Mutations in an antibody Fv against a WXG100 protein

The target is a WXG100 family type VII secretion target from Segatella copri.

Target sequence: MANDSSMLNIDMVEQFGKNIANVSAQTLEIFSRLGQQLQTVNSVWNDDNYDNFQDNFEHNIMKKIQEVSAEMELFSDYIKKQCEIQRMYKANKYR

Starting Fv, with the heavy chain (HC) and light chain (LC) each numbered sequentially: VH: QVQLVQSGAEVKKPGASVKVSCKASGYTDLFAIMNWVRQATGQGLEWMGGMLPHAGTTGYAQKFQGRVTMTTNTAISTAYMELSSLRSEDTAVYYCVRIPVLYSSSSGGNASVPWGQGTLVTVSS VL: QSVLTQPPSASGTPGQRVTISCSGSSSNIGSLNVSWYQQLPGTAPKLLIYSNKKRPSGVPDRFSGSKSGTSASLAIGGLQSEDEADYYCAAWDDSSLYLYVFGGGTRLTVL

The predicted pose of the binder on its target:
């Protein structure tokens, strides 16, 4: 009787988890493309000032984006696991 | 320093499929692309496709479209390449190689493009 | 047929300087950085040059790279017998994030 589950629409919650994964994927792709574009910038700007610029960009932007993407994957995985648990619980409840 | 270890050699018959694994150890750069490259005996390197592992997005060489599937299990840092409808001309060594889209200046003058040791796939009747 | 064009072979004697050419297009070498790989017999390729002219740690300074327009060049000075290998140029292609193109390879013989 102590049923603490309150996930009323598993499909809707699951879709949100998928949306998180899709946003994370798009973010990684966008910044990977930006990394390639920095090669083109380096072809016309190739001194120590450029090297400092690229180092700062990698540490202050790209590394942080990587960390955000990793966290988004964890949230998506958590939602997926909760939806699996809820489906198993409801399947057993109606047996 | 990243190391790539591939699954062992395989012997297959025409029409079968093969799935080669590539396990990464060490630091993972989420912007680096895991590539699969094959080389038949006495031939050059042939790019098959690449995958951004944590995005799950791929790009395949047109020659292999419809026959190749690249996947990953990020929980165990392992990439997979599956090639179906094998023919004798698919006999080759298959390499995984992790290629960054941008070489980090903070990794210094020690850039790395790790290659797996190669997996020989022999297709014969 | 490779996307990047290299001579199929090159040769030199110990102590000489040898140059290997690589020709591409505006969508790869013209826009993006060139890498060079060395493949010794029976082994996986290894990175020799990155970002057109930079050397990884452990690569001797007698290996040098350059790029001009849609072409790249690998130079090997003070040629040694252990330099006998296959050499591949490669680059990303800006047609797709994933597209990586190789040259056909150049077999270097040290006479």
């Amino acid at each position: 009787m102590a049923n603490d589950s309150s996930m009323l629409n598993i499909d809707m919650v699951e879709q949100f988890g998928k949306n998180i994964a899709n946003v994370s994927a798009q973010t990684l792709e966008i910044f990977s493309r930006l990394g390639q574009q920095l090669q083109t910038v380096n072809s016309v700007w190739n001194d120590d000032n450029y090297d400092n610029f690229q180092d700062n960009f990698e540490h202050n932007i790209m590394k942080k984006i990587q960390e955000v993407s990793a966290e988004m994957e964890l949230f998506s995985d958590y939602i997926k696991k909760q939806c699996e648990i809820q489906r198993m619980y409801k399947a057993n409840k109606y047996r | 320093q990243v190391q790539l270890v591939q699954s062992g050699a395989e012997v297959k018959k025409p029409g079968a499929s093969v799935k080669v694994s590539c396990k990464a150890s060490g630091y993972t750069d989420l912007f680096a692309i895991m590539n699969w490259v094959r080389q038949a005996t006495g031939q050059g390197l042939e790019w098959m496709g690449g995958m951004l592992p944590h995005a799950g997005t791929t790009g395949y060489a047109q020659k292999f479209q419809g026959r190749v599937t690249m996947t990953t299990n990020t929980a165990i840092s392992t990439a997979y390449m599956e090639l179906s409808s094998l023919r004798s001309e698919d006999t080759a060594v298959y390499y995984c190689v992790r290629i960054p889209v941008l070489y980090s200046s903070s990794s210094g003058g020690n850039a790395s493009v790790p290659w797996g040791q190669g997996t020989l796939v022999t297709v014969s009747s | 047929q490779s996307v990047l064009t290299q001579p199929p072979s090159a040769s030199g004697t110990p102590g000489q300087r040898v140059t290997i050419s690589c020709s591409g297009s505006s969508s790869n070498i013209g826009s993006l950085n060139v890498s060079w790989y060395q493949q010794l017999p029976g082994t996986a390729p290894k990175l020799l040059i990155y970002s057109n002219k930079k050397r990884p740690s452990g690569v001797p300074d007698r290996f040098s790279g350059s790029k001009s327009g849609t072409s790249a060049s690998l130079a090997i000075g003070g040629l040694q017998s252990e330099d006998e290998a296959d050499y591949y140029c490669a680059a990303w292609d800006d047609s797709s994030l994933y597209l990586y193109v190789f040259g056909g390879g150049t077999r270097l013989t040290v006479l």

All structures and binding effects here are computed rather than measured, and may be mistaken.

Asparagine in place of HC Leu102, in CDR-H3, gives a predicted loss. The leucine lies against target Gly35, Leu38, Gln54 and Glu58, whereas asparagine keeps only Gly35 and Glu58, and LC Leu97 loses contacts too. A polar amide is probably a poor partner for the hydrocarbon side chain of target Leu38. The starting design remains the parent, the best design so far and the one on which the next variant is built.

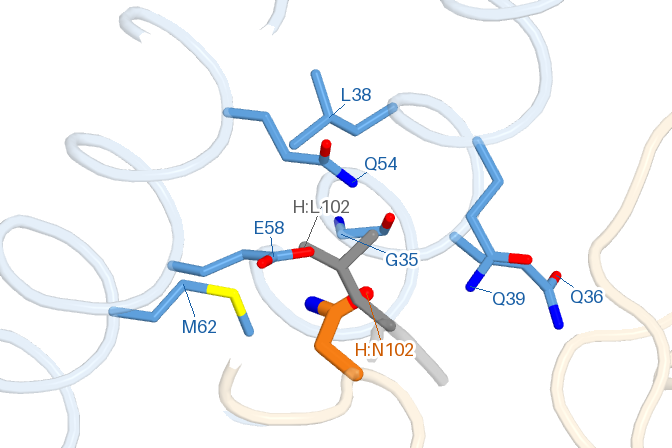
Asparagine (orange) in place of HC Leu102 (gray), with target residues in blue, including Gly35, Leu38, Gln54 and Glu58. Each close-up shows one of several predicted models, with close polar atoms joined by dashes; the description keeps to bonds found in a majority of the models.

Serine in place of HC Gly108, together with lysine in place of LC Leu32, brings a predicted gain. Neither residue at HC 108 has a steady contact with the target. In CDR-L1, leucine rests against target Gln36 and Gln39; lysine keeps the Gln39 contact and hydrogen bonds to Thr40 and the backbone of Gln36. Neighbouring LC Ser31 adds a bond between its backbone and that of target Thr40. An amine plausibly suits this polar patch, although the two mutations are not tested apart. This variant becomes the parent.

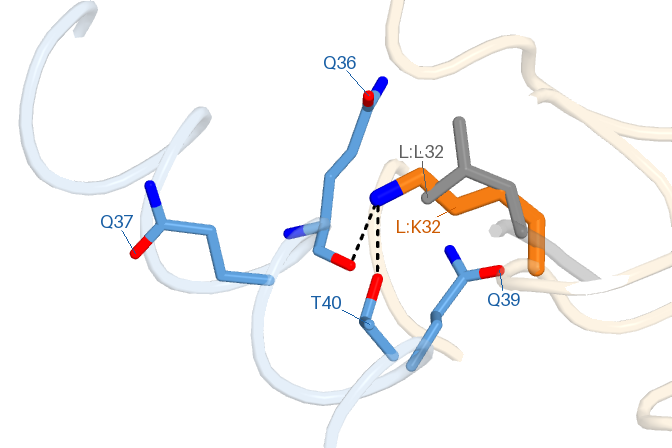
Lysine in place of LC Leu32, beside target Gln36, Gln39 and Thr40.

A large predicted loss follows from lysine in place of LC Tyr98, in CDR-L3. Tyrosine hydrogen bonds to target Glu29, while lysine, despite its complementary charge, only grazes target Ser32. New hydrogen bonds elsewhere do not compensate. The rigid ring may hold a donor where a flexible chain does not settle.

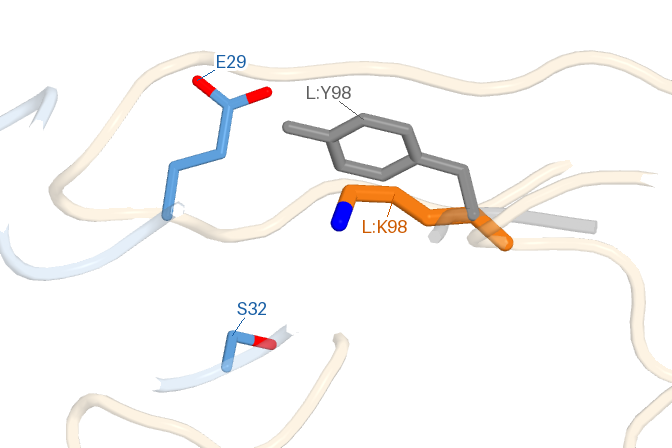
Lysine in place of LC Tyr98, with target Glu29 and Ser32.

With phenylalanine in place of HC Ala55, in CDR-H2, the predicted loss is also large. Alanine sits against target Ala25, and the ring reaches Glu29 as well. However, LC Leu97 loses its contacts with target Ser32 and Arg33 and its backbone hydrogen bond to Gln36. Extra bulk here seems to disturb the fit of the other chain.

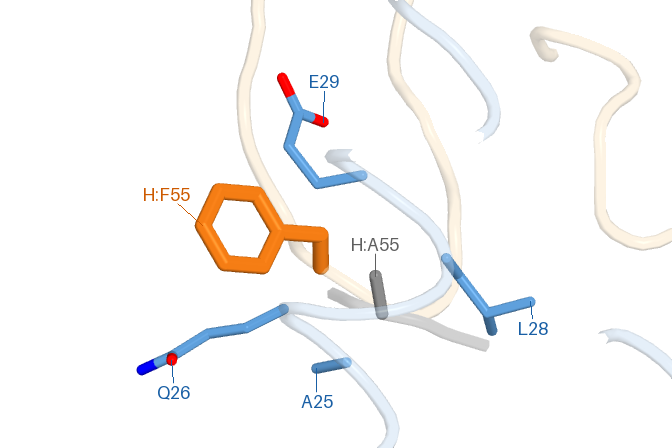
Phenylalanine in place of HC Ala55, near target Ala25, Leu28 and Glu29.

The next variant has glutamate in place of HC Asp29 and valine in place of both HC Leu30 and HC Thr57, and shows a predicted loss. HC 29 still only brushes target Gln66, and HC 57 still meets target Glu29. The clearest change is at HC 30, in CDR-H1, where valine gives up leucine's contact with target Leu28 and its backbone hydrogen bond to Gln66. Shorter reach may matter, but any of the mutations could contribute.

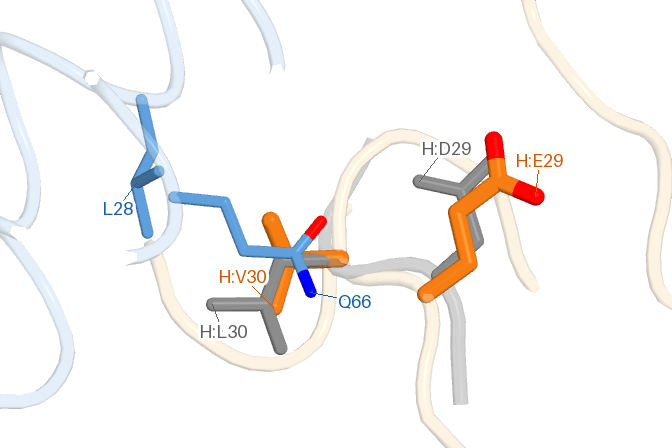
Valine in place of HC Leu30 and glutamate in place of HC Asp29, with target Leu28 and Gln66.

Valine in place of HC Leu52, in CDR-H2, produces a large predicted loss. Leucine covers target Leu28 and Glu29; valine reaches neither and merely skims Ser32. The LC also loses contacts with target Gln36, Gln39 and Thr40. Both side chains are hydrophobic, so the likely difference is length and shape.

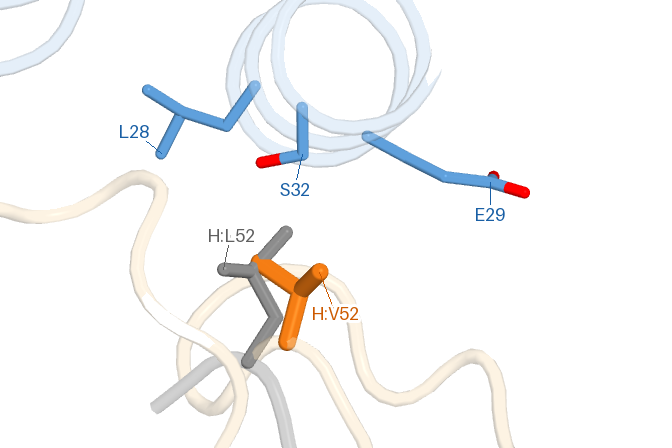
Valine in place of HC Leu52, with target Leu28, Glu29 and Ser32.

Asparagine in place of HC Val101 and arginine in place of HC Ser106 leave predicted binding about the same. Where valine leans on target Ser32 and Gln36, asparagine hydrogen bonds to both, and arginine reaches target Asn52 from a previously idle position. Contacts with target Gln39, Thr40 and Gln66 lapse elsewhere. Those losses, and the cost of stripping water from polar groups, may offset the new bonds. The parent is kept.

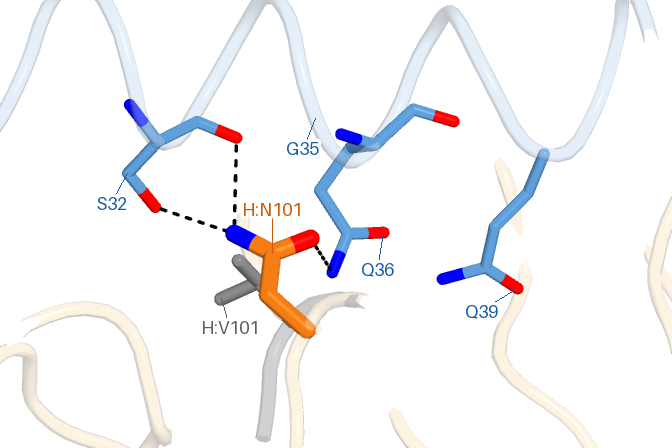
Asparagine in place of HC Val101, among target Ser32, Gly35, Gln36 and Gln39.

Combining isoleucine in place of HC Thr28, phenylalanine in place of HC Leu52 and tyrosine in place of HC Val101 leads to a large predicted loss. In the parent, the threonine hardly meets the target, but the leucine and valine lie against the helix bearing target Glu29 and Ser32. The variant cannot be placed reliably on the target, so its contacts are unknown. Crowding by the aromatic rings is one possible cause.

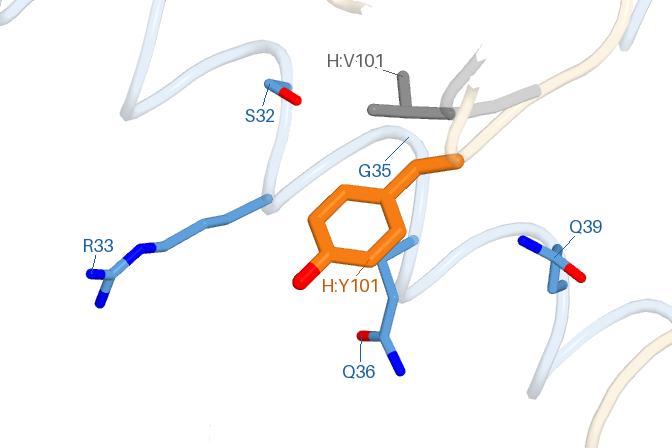
Tyrosine in place of HC Val101, with target Ser32, Gly35, Gln36 and Gln39.

Valine in place of both HC Thr57 and LC Ser96 results in a predicted loss. HC 57 stays against target Glu29, and LC 96 loses a marginal contact with target Gln36. HC Val101 and LC Leu97 both lose touch with target Ser32, and the latter drops its backbone bond to Gln36. Both variants with valine at HC 57 fare worse, hinting that a hydroxyl is preferable beside the target's carboxylate, though neither isolates that mutation.

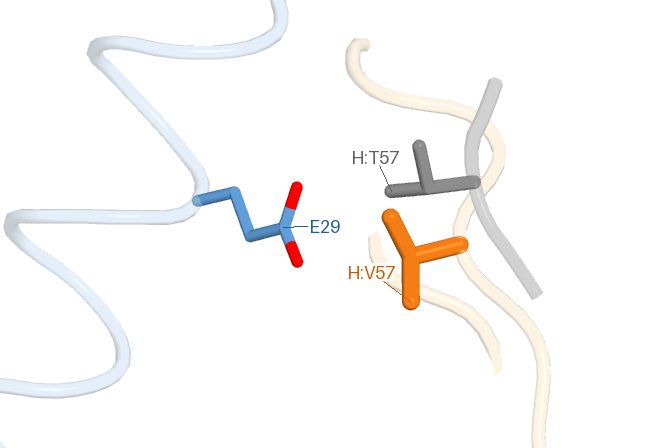
Valine in place of HC Thr57, next to target Glu29.

Little changes in predicted binding with isoleucine in place of both HC Leu52 and LC Leu97, and tyrosine in place of LC Ser31. HC Ile52 loses target Leu28 but, unlike the earlier valine, holds Glu29, which may explain the tolerance. LC Ile97 covers less of the helix yet retains target Glu29, Arg33 and the bond to Gln36. LC Tyr31 preserves the backbone pairing with target Thr40. These mutations are not carried forward.

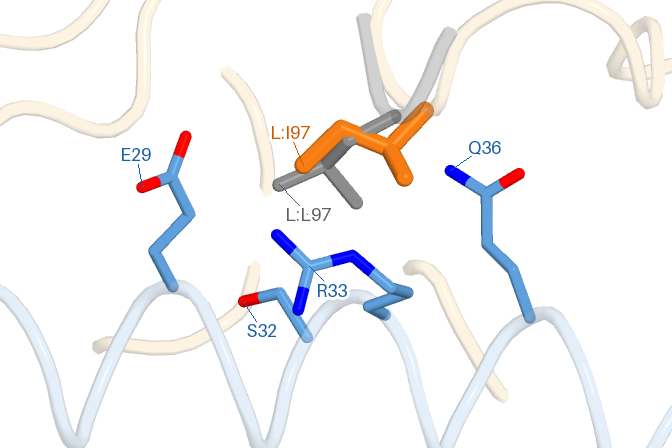
Isoleucine in place of LC Leu97, with target Glu29, Ser32, Arg33 and Gln36.

Lysine in place of HC Leu30 is predicted to be roughly neutral. It keeps leucine's contacts with target Leu28 and Gln66, and adds a hydrogen bond to Ser69 and a salt bridge to Glu73. These may only repay the cost of desolvating and ordering a flexible, charged side chain. The parent stays as it is.

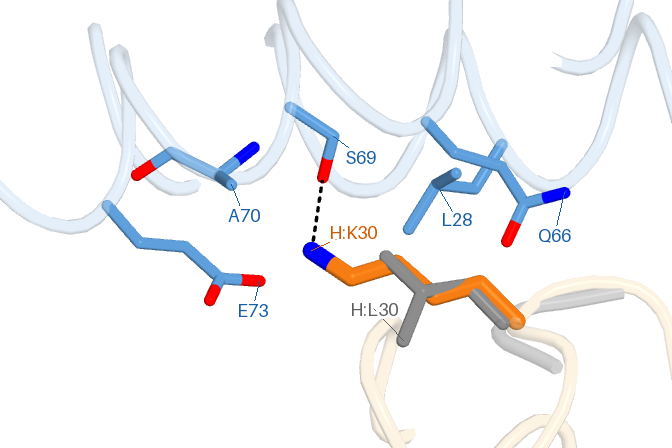
Lysine in place of HC Leu30, with target Leu28, Gln66, Ser69 and Glu73.

Isoleucine in place of HC Val101, paired with phenylalanine in place of HC Leu102, gives a predicted loss. Isoleucine adds target Gly35 to valine's contacts, phenylalanine trades target Gln54 for Met62, and HC Phe31 loses target Gln66. The contacts do not clearly explain the result, although the enlarged pair may fit less comfortably.

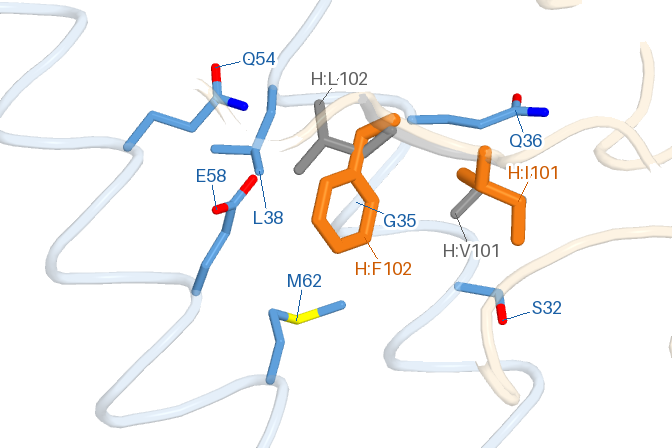
Phenylalanine in place of HC Leu102 and isoleucine in place of HC Val101, near target Gly35, Leu38, Gln54 and Met62.

Tyrosine in place of HC Leu30 yields a predicted gain. It retains the contacts with target Leu28 and Gln66, including the backbone hydrogen bond, and extends over Ser69 and Ala70. HC Thr57 also gains a hydrogen bond to target Glu29. A broad, rigid ring probably covers these small helix residues better than leucine or valine, and at less cost than lysine. This variant is the new parent.

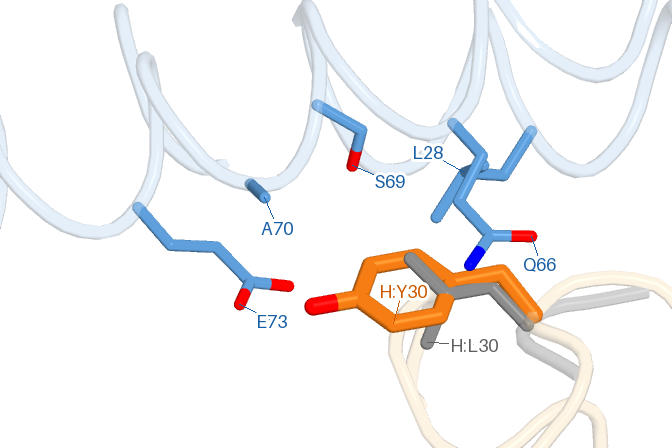
Tyrosine in place of HC Leu30, with target Leu28, Gln66, Ser69, Ala70 and Glu73.

Glutamine in place of HC Tyr27, phenylalanine in place of HC Tyr103 and lysine in place of HC Ser106 together make a predicted gain. HC 27 has no steady contact in parent or variant, and HC 103 keeps its backbone bond to target Gln54. Lysine, unlike serine, hydrogen bonds to target Asn52 and lies against Asp55, where positive charge should be welcome. HC Tyr30 now bonds to target Glu73, and the backbone of HC Ser105 to target Glu58. The gain cannot be assigned to any one mutation, and all three are retained.

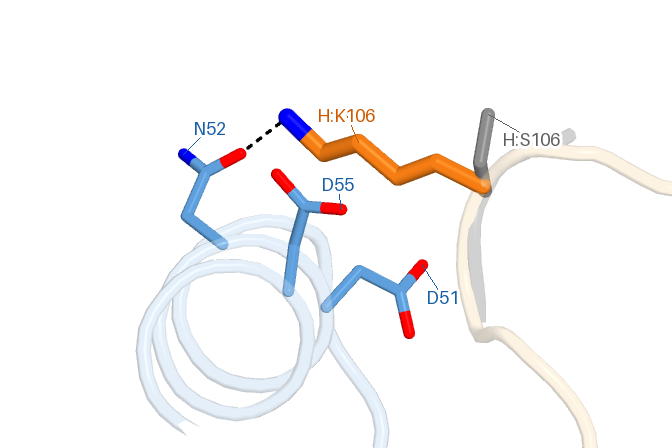
Lysine in place of HC Ser106, near target Asp51, Asn52 and Asp55.

Lysine in place of HC Thr57 and arginine in place of LC Ser31 make no appreciable predicted difference. Lysine adds a contact with target Ala25 but forms no salt bridge with Glu29. Arginine repeats serine's contacts with target Thr40, where the hydrogen bonds use the binder's backbone and so probably depend little on its side chain. Neither mutation is adopted.

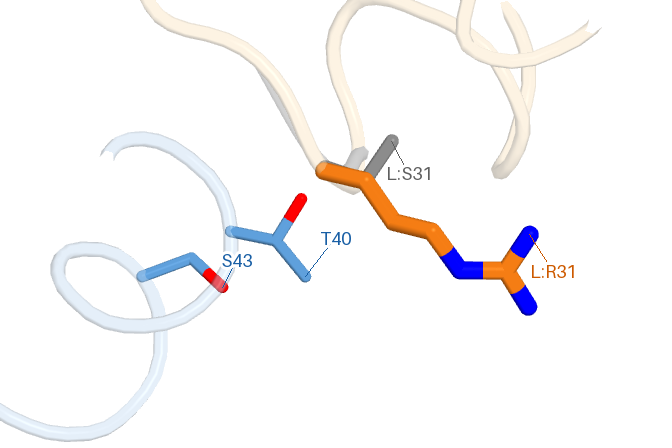
Arginine in place of LC Ser31, with target Thr40 and Ser43.

The best design overall carries HC Gln27, Tyr30, Phe103, Lys106 and Ser108, with LC Lys32. It shows a large predicted gain over the start, and its interface is modelled with confidence.

Final sequence: VH: QVQLVQSGAEVKKPGASVKVSCKASGQTDYFAIMNWVRQATGQGLEWMGGMLPHAGTTGYAQKFQGRVTMTTNTAISTAYMELSSLRSEDTAVYYCVRIPVLFSSKSSGNASVPWGQGTLVTVSS VL: QSVLTQPPSASGTPGQRVTISCSGSSSNIGSKNVSWYQQLPGTAPKLLIYSNKKRPSGVPDRFSGSKSGTSASLAIGGLQSEDEADYYCAAWDDSSLYLYVFGGGTRLTVL

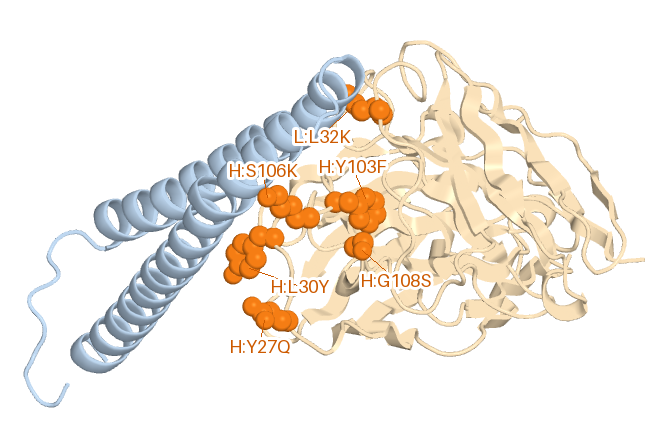
The final complex, with the target pale blue, the binder pale orange and the side chains that differ from the start as orange spheres.

For this target, the predictions favor a closely fitted hydrophobic centre with polar contacts around it. HC Phe31, never varied, lies against target Leu28, Phe31, Met62 and Ile65. Around it, the preferred side chains are small at HC 55, aliphatic and leucine-sized at HC 52 and HC 102, and tyrosine at HC 30. HC Val101 and LC Leu97 line the helix at target Ser32 and Gln36, while LC Tyr98 supplies a hydroxyl to target Glu29. Lysines at LC 32, facing target Thr40, and HC 106, facing target Asn52 and Asp55, both belong to favored combinations. LC 31 appears tolerant of varied side chains.

The predictions disfavor shortening HC Leu52, putting a ring at HC 55, making HC 102 polar, enlarging HC 101 and 102 together, and exchanging LC Tyr98 for lysine. Added hydrogen bonds or charges alone promise little, and the favored variants extend the interface while keeping most of its existing fit.